# Side-chain swaps in an antibody Fv against a Bradyrhizobium DUF2188 protein

Target, a DUF2188 domain-containing protein from Bradyrhizobium sediminis: MSIRRDTWYVAFRHPNGLPEAYARASRTFATELEAKQFAAERLVDGCDDVTAGTLNPHQPKRIIGSSQLPRWLGIDK

Starting Fv, numbered sequentially along each chain: VH: EVQLVESGGGLVKPGGSLKLSCAASGFNFQIFYLSWVRQTPEKRLEWVAMIKPSKNSTYYPDSVKGRFTISRDNAKNTLYLQMSSLRSEDTAMYYCARIDGYGALAYWGQGTLVTVSS VL: DIQMTQSPASQSASLGESVTITCLASQTIGNRLAWYQQKPGKSPQLLIYAASNLADGVPSRFSGSGSGTKFSFKISSLQAEDFVSYYCQQSYQLPYTFGGGTKLEIK

Folding the sequences together gives this model.
Amino acid sequence: MSIRRDTWYVAFRHPNGLPEAYARASRTFATELEAKQFAAERLVDGCDDVTAGTLNPHQPKRIIGSSQLPRWLGIDK
Amino acid sequence: EVQLVESGGGLVKPGGSLKLSCAASGFNFQIFYLSWVRQTPEKRLEWVAMIKPSKNSTYYPDSVKGRFTISRDNAKNTLYLQMSSLRSEDTAMYYCARIDGYGALAYWGQGTLVTVSS
Amino acid sequence: DIQMTQSPASQSASLGESVTITCLASQTIGNRLAWYQQKPGKSPQLLIYAASNLADGVPSRFSGSGSGTKFSFKISSLQAEDFVSYYCQQSYQLPYTFGGGTKLEIK
Repeated sequence: MSIRRDTWYVAFRHPNGLPEAYARASRTFATELEAKQFAAERLVDGCDDVTAGTLNPHQPKRIIGSSQLPRWLGIDK
Repeated sequence: EVQLVESGGGLVKPGGSLKLSCAASGFNFQIFYLSWVRQTPEKRLEWVAMIKPSKNSTYYPDSVKGRFTISRDNAKNTLYLQMSSLRSEDTAMYYCARIDGYGALAYWGQGTLVTVSS
Repeated sequence: DIQMTQSPASQSASLGESVTITCLASQTIGNRLAWYQQKPGKSPQLLIYAASNLADGVPSRFSGSGSGTKFSFKISSLQAEDFVSYYCQQSYQLPYTFGGGTKLEIK
């Protein structure tokens, strides 16, 4: 039995995903680095609407929208 | 500034081995897919290896599978290509590259030349 | 494997003219197509990604279009530095594959 506390999420839309509400997916991670790695991989795969943010009890609270994602990943200045 | 600098190329006989290195700087190395791409004397571009950031999964075309191994050292910001059982058709300029969104190769190094000849 | 058929293999043009280069994919690749410029003695440089998006710092005289299997790359108002080689690349599936290249020569 392991205790895991994920404090980051990445949400995205599959490039061949289902229409409407079931097209979106998400994963959670214990660290920002893991979230960044996953988000960057989704961009390579061509996923749409890739976003990230924090989950309780992580502080400070962060929400990274898709337009801000390149800057958060260090791709775009 | 993003920089990728390859090294380790040279002259090697068929059947021989060679290990290429790519020193990276100016970006968060550990979050990106990285790749090796080669350019033959005929100027044809061929993708030869790719490595994921999160799971270190590796991918190869059939032409090099089983002979080439891509690896990375995140502590040293360095990408490697171990080549073995080299053939004359492996003669090429070898570039390392960072894979960005939509699988585009956004940054390339200057290349290192590998010549496989008797 | 997805074959990328790039045409023409070479093209002559004059300064200020426009040229169009074509890549055909052997199957649909959506918009997973990039265009590269390669100057003699240098590595390729990304010009266009996802079929139509200009990479940072690329002049607006370069453009790309298409989806599915047929893609076009256009240079408007050719400058002297544009007479070099160009390649397309698909990233829809592994192995990633490149077109055979187009050498643009000054007439």

All structures here are predicted, and the binding outcomes are computed from them rather than measured.

## Trial 1: VH S54H and VL D56Q

How is binding expected to change with VH S54H and VL D56Q, relative to the starting design?

Prediction: Likely impaired. VH S54, in CDR-H2, rests against target Q37 and hydrogen-bonds to target E41, while VL D56 lies near the like-charged target D76. The variant cannot be placed reliably, so its contacts are unknown and neither swap can be singled out. The starting design remains the running best.

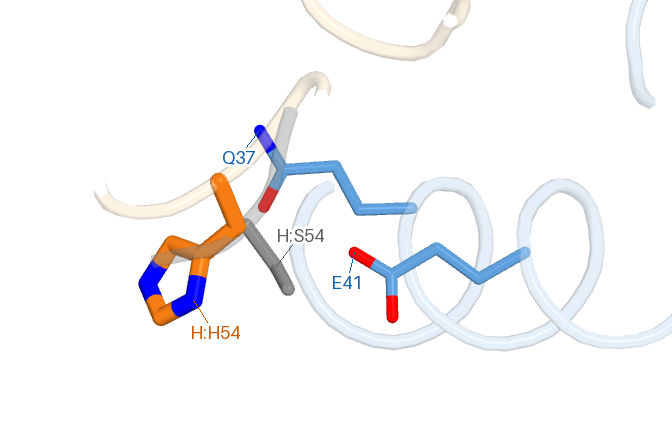
VH S54H beside target Q37 and E41, with the old side chain gray, the new one orange and the target's residues blue. Each close-up shows one of several predicted models, with close polar atoms joined by dashes; the text counts only contacts that most of the models share.

## Trial 2: VH G101Y and VL G30S

Would you expect VH G101Y and VL G30S to help this binder engage the target?

Prediction: Yes, they should help. VH G101, in CDR-H3, only grazes target L43 and V44. Tyrosine packs against target L43 and I75, plausibly covering nonpolar surface that glycine leaves bare. VH G103 and P53 gain hydrogen bonds to target V44 and Q37 respectively, while VL R32 loses one to target G46.

VL position 30 makes no lasting contact either way, so the tyrosine is the likelier cause, though it is not tested alone. Both swaps carry forward.

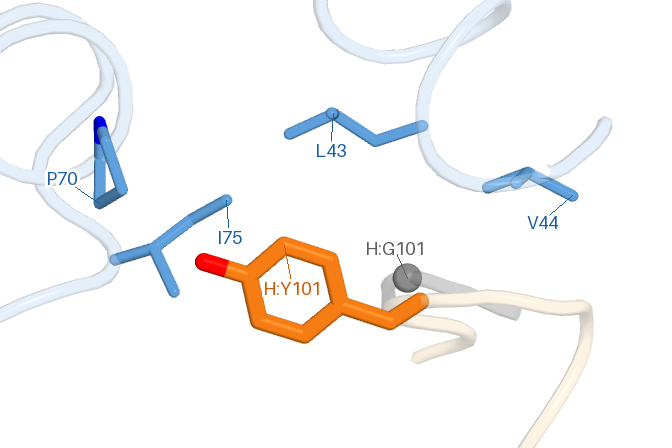
VH G101Y with target L43, V44, P70 and I75.

## Trial 3: VH Y33H and S54V

Is the VH Y33H and S54V variant predicted to be a stronger binder?

Prediction: Yes, stronger. In CDR-H1, the smaller histidine keeps tyrosine's packing against target E41 and V44. VH V54 still lies against target Q37 but gives up serine's hydrogen bonds to target E41, and VH P53 loses its contacts with both.

In exchange, VH K52 forms a salt bridge with target E41, and VH Y102 adds a backbone hydrogen bond to target V44. Together, the swaps may let the glutamate trade a neutral partner for a charged one. Both join the running best.

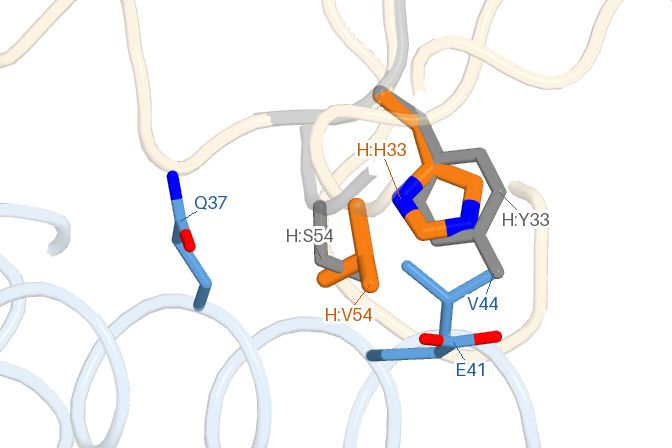
VH Y33H and S54V with target Q37, E41 and V44.

## Trial 4: VH Q30I and F32T

Could VH Q30I and F32T give the binder a tighter predicted hold on the target?

Prediction: No, a looser hold. Isoleucine preserves VH Q30's packing on target L33 and its backbone hydrogen bond to target Q37. Threonine, however, hardly reaches target I75, which VH F32 packs against, and VH Y101 loses that residue too. New hydrogen bonds from VH N28 to target L73 and G74 apparently do not make up for uncovering the isoleucine. Neither swap is kept.

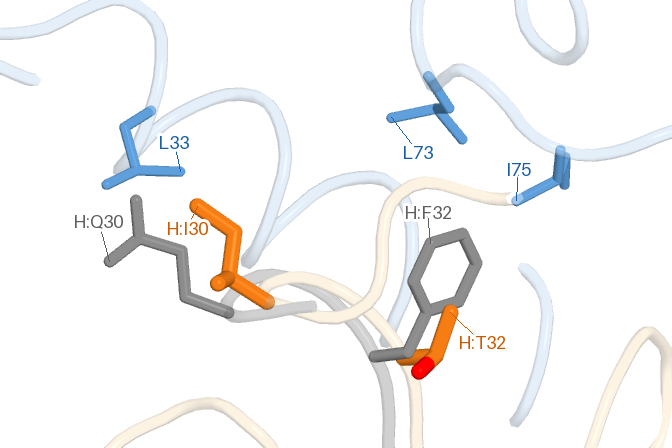
VH Q30I and F32T with target L33, L73 and I75.

## Trial 5: VH I31V and I99V

What binding outcome is expected for VH I31V and I99V, relative to the running best?

Prediction: Likely impaired. Each swap removes one carbon. VH I31 spans target K36, Q37 and L73, whereas valine reaches only K36. VH V99 still packs on target V44, but VH Y102 loses its backbone hydrogen bond to that residue. Thinner packing may explain the decline, though the share of each swap is unclear. Both are dropped.

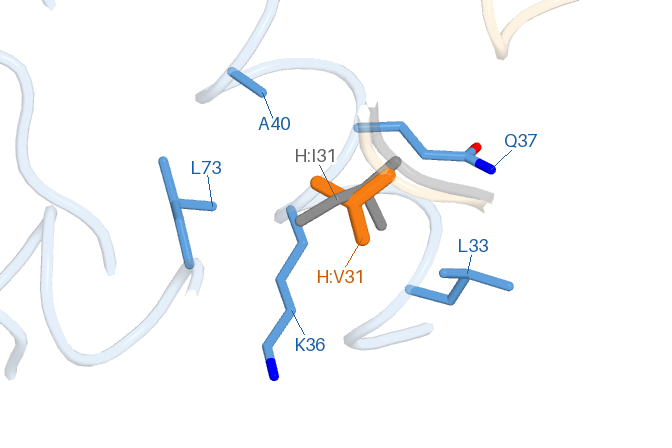
VH I31V with target K36, Q37 and L73.

## Trial 6: VH K52R and Y101F

Would you expect VH K52R and Y101F to improve engagement of the target?

Prediction: No, they should hinder it greatly. Arginine retains the salt bridge to target E41, and phenylalanine packs on target L43 and I75 as tyrosine does. The contacts therefore do not explain the drop. Arginine's broader tip or the missing hydroxyl could matter, and the running best keeps VH K52 and Y101.

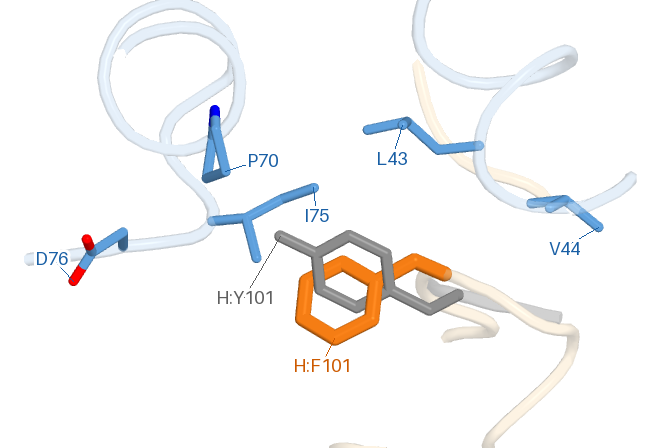
VH Y101F with target L43, I75 and D76.

## Trial 7: VH I31Y and G103L

Is the VH I31Y and G103L variant expected to bind more strongly?

Prediction: No, it is a much weaker binder, and its position on the target is uncertain. VH I31 fits against target K36, Q37 and L73, while VH G103 makes a backbone hydrogen bond with target V44. Both swaps add bulk at close contacts, so crowding is a reasonable guess. Neither carries forward.

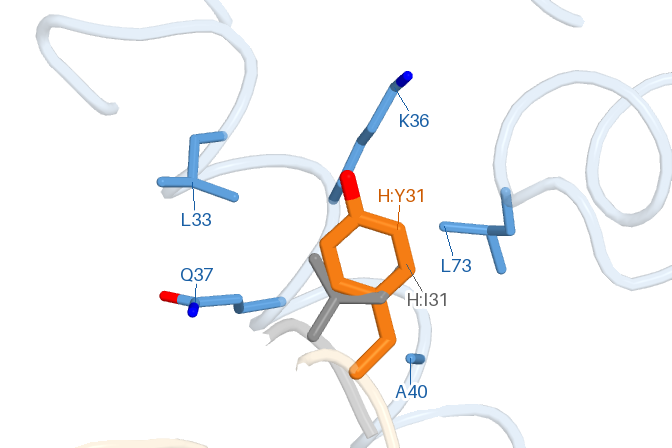
VH I31Y with target K36, Q37, A40 and L73.

## Trial 8: VH F32T and Y102W

Could VH F32T and Y102W tighten the modelled hold on the target?

Prediction: No, the hold loosens. Tryptophan keeps VH Y102's backbone hydrogen bonds with target L43 and V44 and its packing on target G46. As in trial 4, VH positions 32 and 101 both lose their packing on target I75, while VH N28 gains contacts. The repeat points toward F32T and suggests that target I75 needs a large nonpolar neighbor. The running best is unchanged.

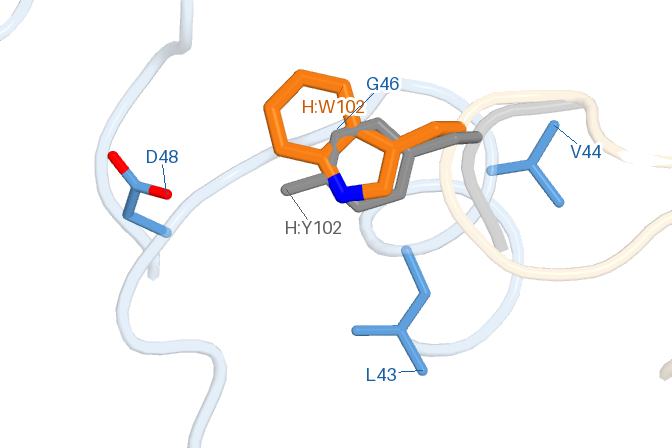
VH Y102W with target L43, V44, G46 and D48.

## Trial 9: VH N28R and Y102I

How is binding expected to fare with VH N28R and Y102I, relative to the running best?

Prediction: Likely impaired. VH N28 only brushes target K36, and arginine brings a positive charge close to that lysine. VH I102 preserves the backbone bonds to target L43 and V44 and the packing on target G46. Charge repulsion is a plausible cause, although losing the aromatic ring may also contribute. Both swaps are set aside.

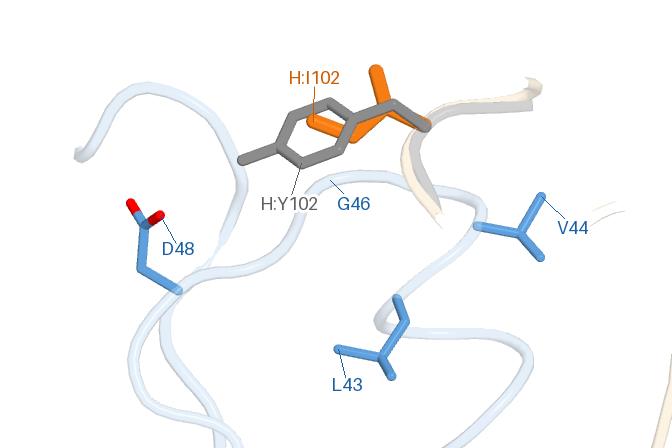
VH Y102I with target L43, V44 and G46.

## Trial 10: VH Y101E and Y102W

Would you expect VH Y101E and Y102W to help the binder engage?

Prediction: No, they should hinder engagement severely. Glutamate still touches target L43 but leaves target I75, forming a salt bridge with target K77 instead. VL Y49 and D56 also meet that lysine. VH W102 keeps the backbone bond to target L43 but lacks the one to V44. An ion pair with a flexible loop lysine seems a poor exchange for these contacts, and neither swap stays.

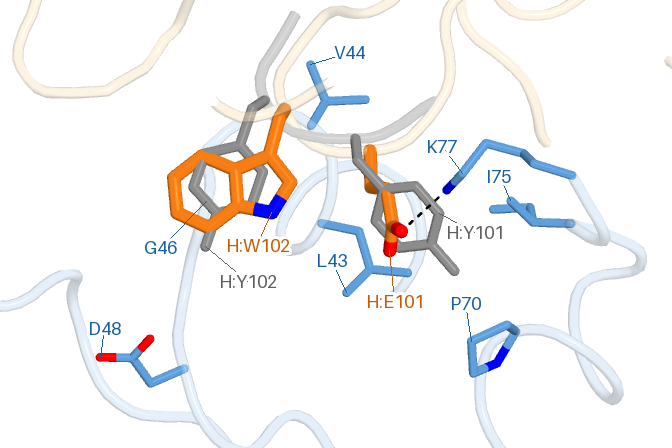
VH Y101E and Y102W with target L43, V44, I75 and K77.

## Trial 11: VH V54D and Y101M

Does the VH V54D and Y101M variant come out as a stronger binder in the model?

Prediction: No, it is weaker. Aspartate loses valine's packing on target Q37 and brings an acid to the loop facing target E41. Methionine still packs on target L43 and I75, though its flexible chain may support CDR-H3 less well than a ring: VH Y102's backbone bond to target V44 disappears. The running best stands.

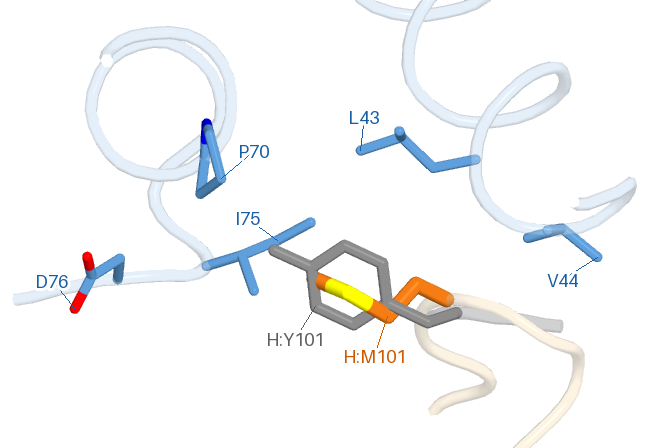
VH Y101M with target L43, V44 and I75.

## Trial 12: VH I31V and V54E

Could VH I31V and V54E give a tighter computed hold?

Prediction: No, a looser one. VH V31 again touches target K36 while losing target Q37 and L73. VH E54 also gives up packing on target Q37 and sits near target E41, where the two negative charges probably repel. Both acids tried at VH position 54 thus appear in weaker predicted binders, each alongside another swap. This pair is discarded.

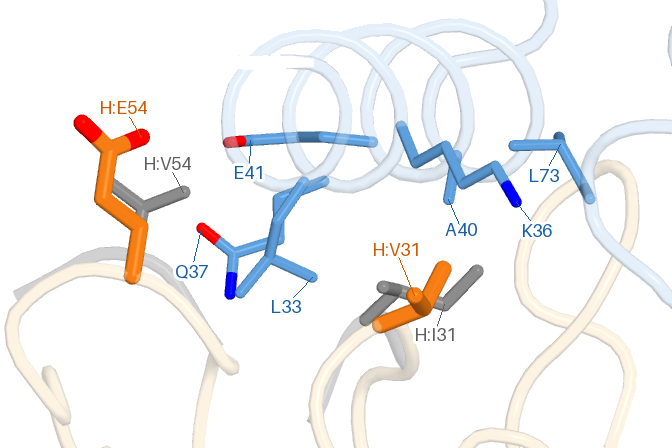
VH I31V and V54E with target K36, Q37, E41 and L73.

## Trial 13: VH I31V and Y102F

What is the expected effect of VH I31V and Y102F on binding, relative to the running best?

Prediction: Likely comparable. Valine once more keeps only target K36, while phenylalanine preserves both backbone bonds to target L43 and V44 and the packing on target G46. Unless the swaps offset each other, neither isoleucine's extra carbon nor tyrosine's hydroxyl matters much. That shifts suspicion in trials 5 and 12 toward VH I99V and V54E. The running best is retained.

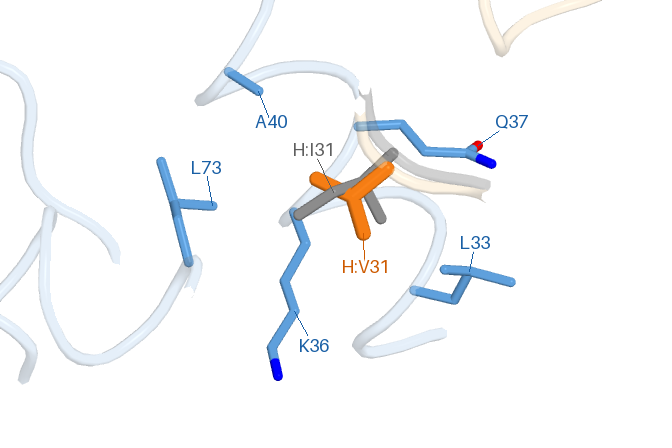
VH I31V with target L33, K36, Q37 and L73.

## Trial 14: VH N56G and Y101K

Would you expect VH N56G and Y101K to aid engagement?

Prediction: No, they should hinder it greatly. VH position 56 has no stable contact before or after, though glycine could loosen CDR-H2. VH K101 packs on target L43 but loses I75, as glutamate does in trial 10. This nonpolar patch appears to suit neither sign of charge. Neither swap is kept.

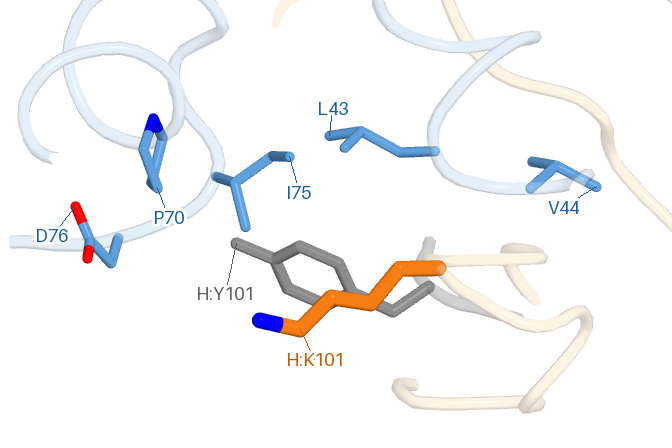
VH Y101K with target L43, I75 and D76.

## Trial 15: VH F32W and R98P

Is the VH F32W and R98P variant a stronger predicted binder?

Prediction: No, it is far weaker. Tryptophan still packs on target I75, and proline loses only arginine's glancing contact with target G74 and I75. The larger changes lie further along CDR-H3. VH I99 leaves target V44 and VH Y102 loses both backbone bonds, although VH Y101 gains target L73. A rigid proline at the loop's base may distort it, but the bulkier tryptophan could share the blame. Both are dropped.

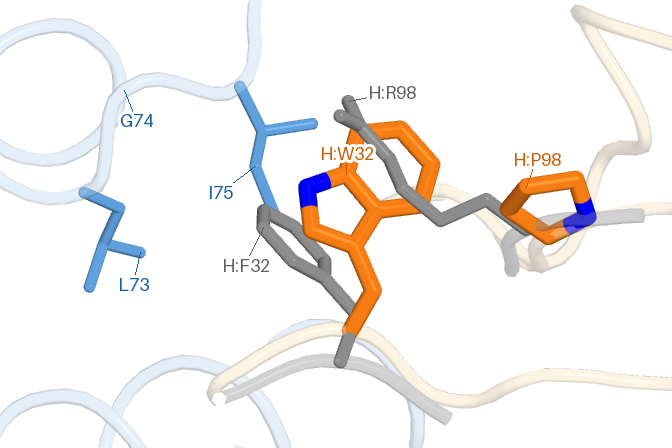
VH F32W and R98P with target L73, G74 and I75.

## Trial 16: VH L34M and VL R32W

Could VH L34M and VL R32W give the binder a tighter predicted hold?

Prediction: Yes, a tighter hold. VL R32, in CDR-L1, hydrogen-bonds to the backbone of target D45. Tryptophan instead packs against target D45 and G46, where a helix gives way to a loop and glycine's exposed backbone may suit a flat ring. VH position 34 makes no sustained contact with either side chain, though methionine could act indirectly. Both swaps enter the running best.

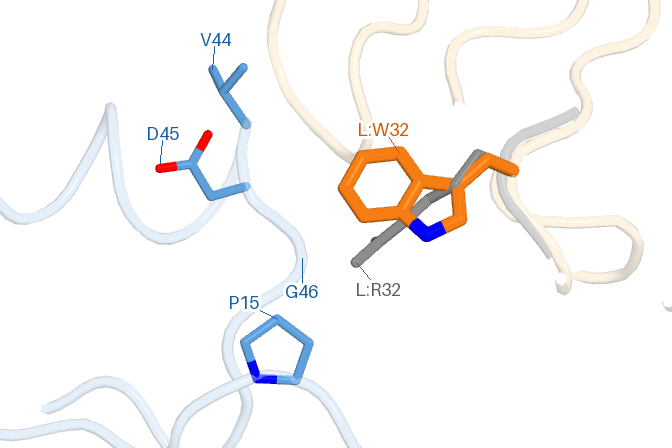
VL R32W with target P15, V44, D45 and G46.

## Trial 17: VH V54S and VL W32R

How are VH V54S and VL W32R expected to affect binding, relative to the running best?

Prediction: Likely much impaired. Both restore starting residues. Serine loses valine's packing on target Q37 without recovering its original bonds to target E41. Arginine trades the ring's packing on target D45 and G46 for a hydrogen bond to the D45 backbone, and VH D100 loses a backbone bond to target V44. Packing seems preferable at one or both sites, and VH V54 and VL W32 stay.

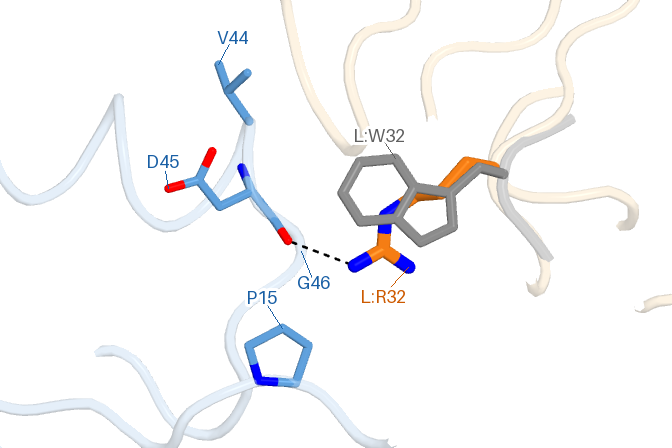
VL W32R with target V44, D45 and G46.

## Trial 18: VH H33N and R98N

Would you expect VH H33N and R98N to help this binder engage the target?

Prediction: No, they should hinder it severely, and the variant has no dependable modelled pose. VH H33 packs against target E41 and V44, which a smaller asparagine may cover poorly. VH R98 only skims target G74 and I75, yet both variants replacing it fare far worse, hinting at a role in supporting CDR-H3. Neither swap carries forward.

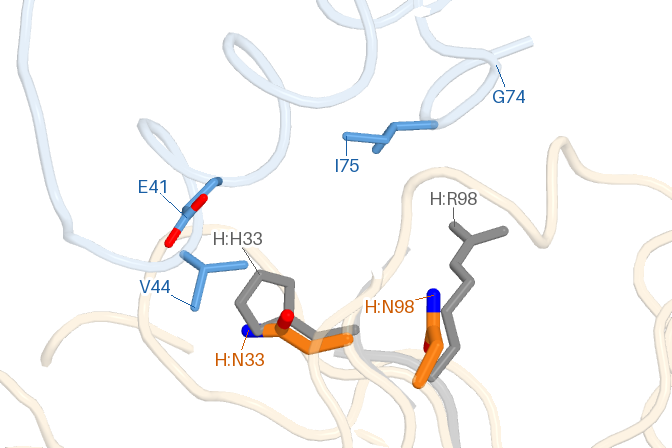
VH H33N and R98N, laid onto the earlier design's pose, with target E41, V44, G74 and I75.

## The overall best design

The design from trial 16 is the overall best, with a confidently modelled interface and far better predicted binding than the start. It carries VH Y33H, L34M, S54V and G101Y, plus VL G30S and R32W.

Final Fv: VH: EVQLVESGGGLVKPGGSLKLSCAASGFNFQIFHMSWVRQTPEKRLEWVAMIKPVKNSTYYPDSVKGRFTISRDNAKNTLYLQMSSLRSEDTAMYYCARIDYYGALAYWGQGTLVTVSS VL: DIQMTQSPASQSASLGESVTITCLASQTISNWLAWYQQKPGKSPQLLIYAASNLADGVPSRFSGSGSGTKFSFKISSLQAEDFVSYYCQQSYQLPYTFGGGTKLEIK

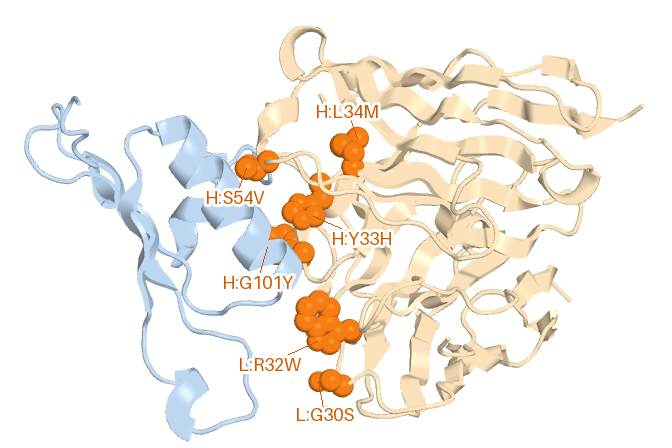
The whole final complex, with the target pale blue, the binder pale orange and side chains that differ from the start as orange spheres.

## What this target wants from a binder

The predictions favor a CDR-H3 whose backbone hydrogen-bonds to target L43 and V44, through VH D100, Y102 and G103. Around it they favor nonpolar packing: VH I99 on target V44, VH Y101 across target L43 and I75, and the VH F32 ring on target I75. At VH position 102, tyrosine or phenylalanine appears suitable.

Along the target helix, they favor a compact branched side chain at VH position 31, VH H33 against target E41 and V44, VH K52 paired with target E41, and VH V54 on target Q37. Beyond the helix, they favor VL W32 against target D45 and G46.

Because every swap comes with a partner, the cautions are inferences. The predictions disfavor charge at VH position 101, acids at VH 54, arginine at VH 28, threonine at VH 32, added bulk at VH 31 together with VH 103, and replacing VH R98. Even conservative swaps that preserve contacts, such as VH K52R with Y101F, can sharply weaken predicted binding.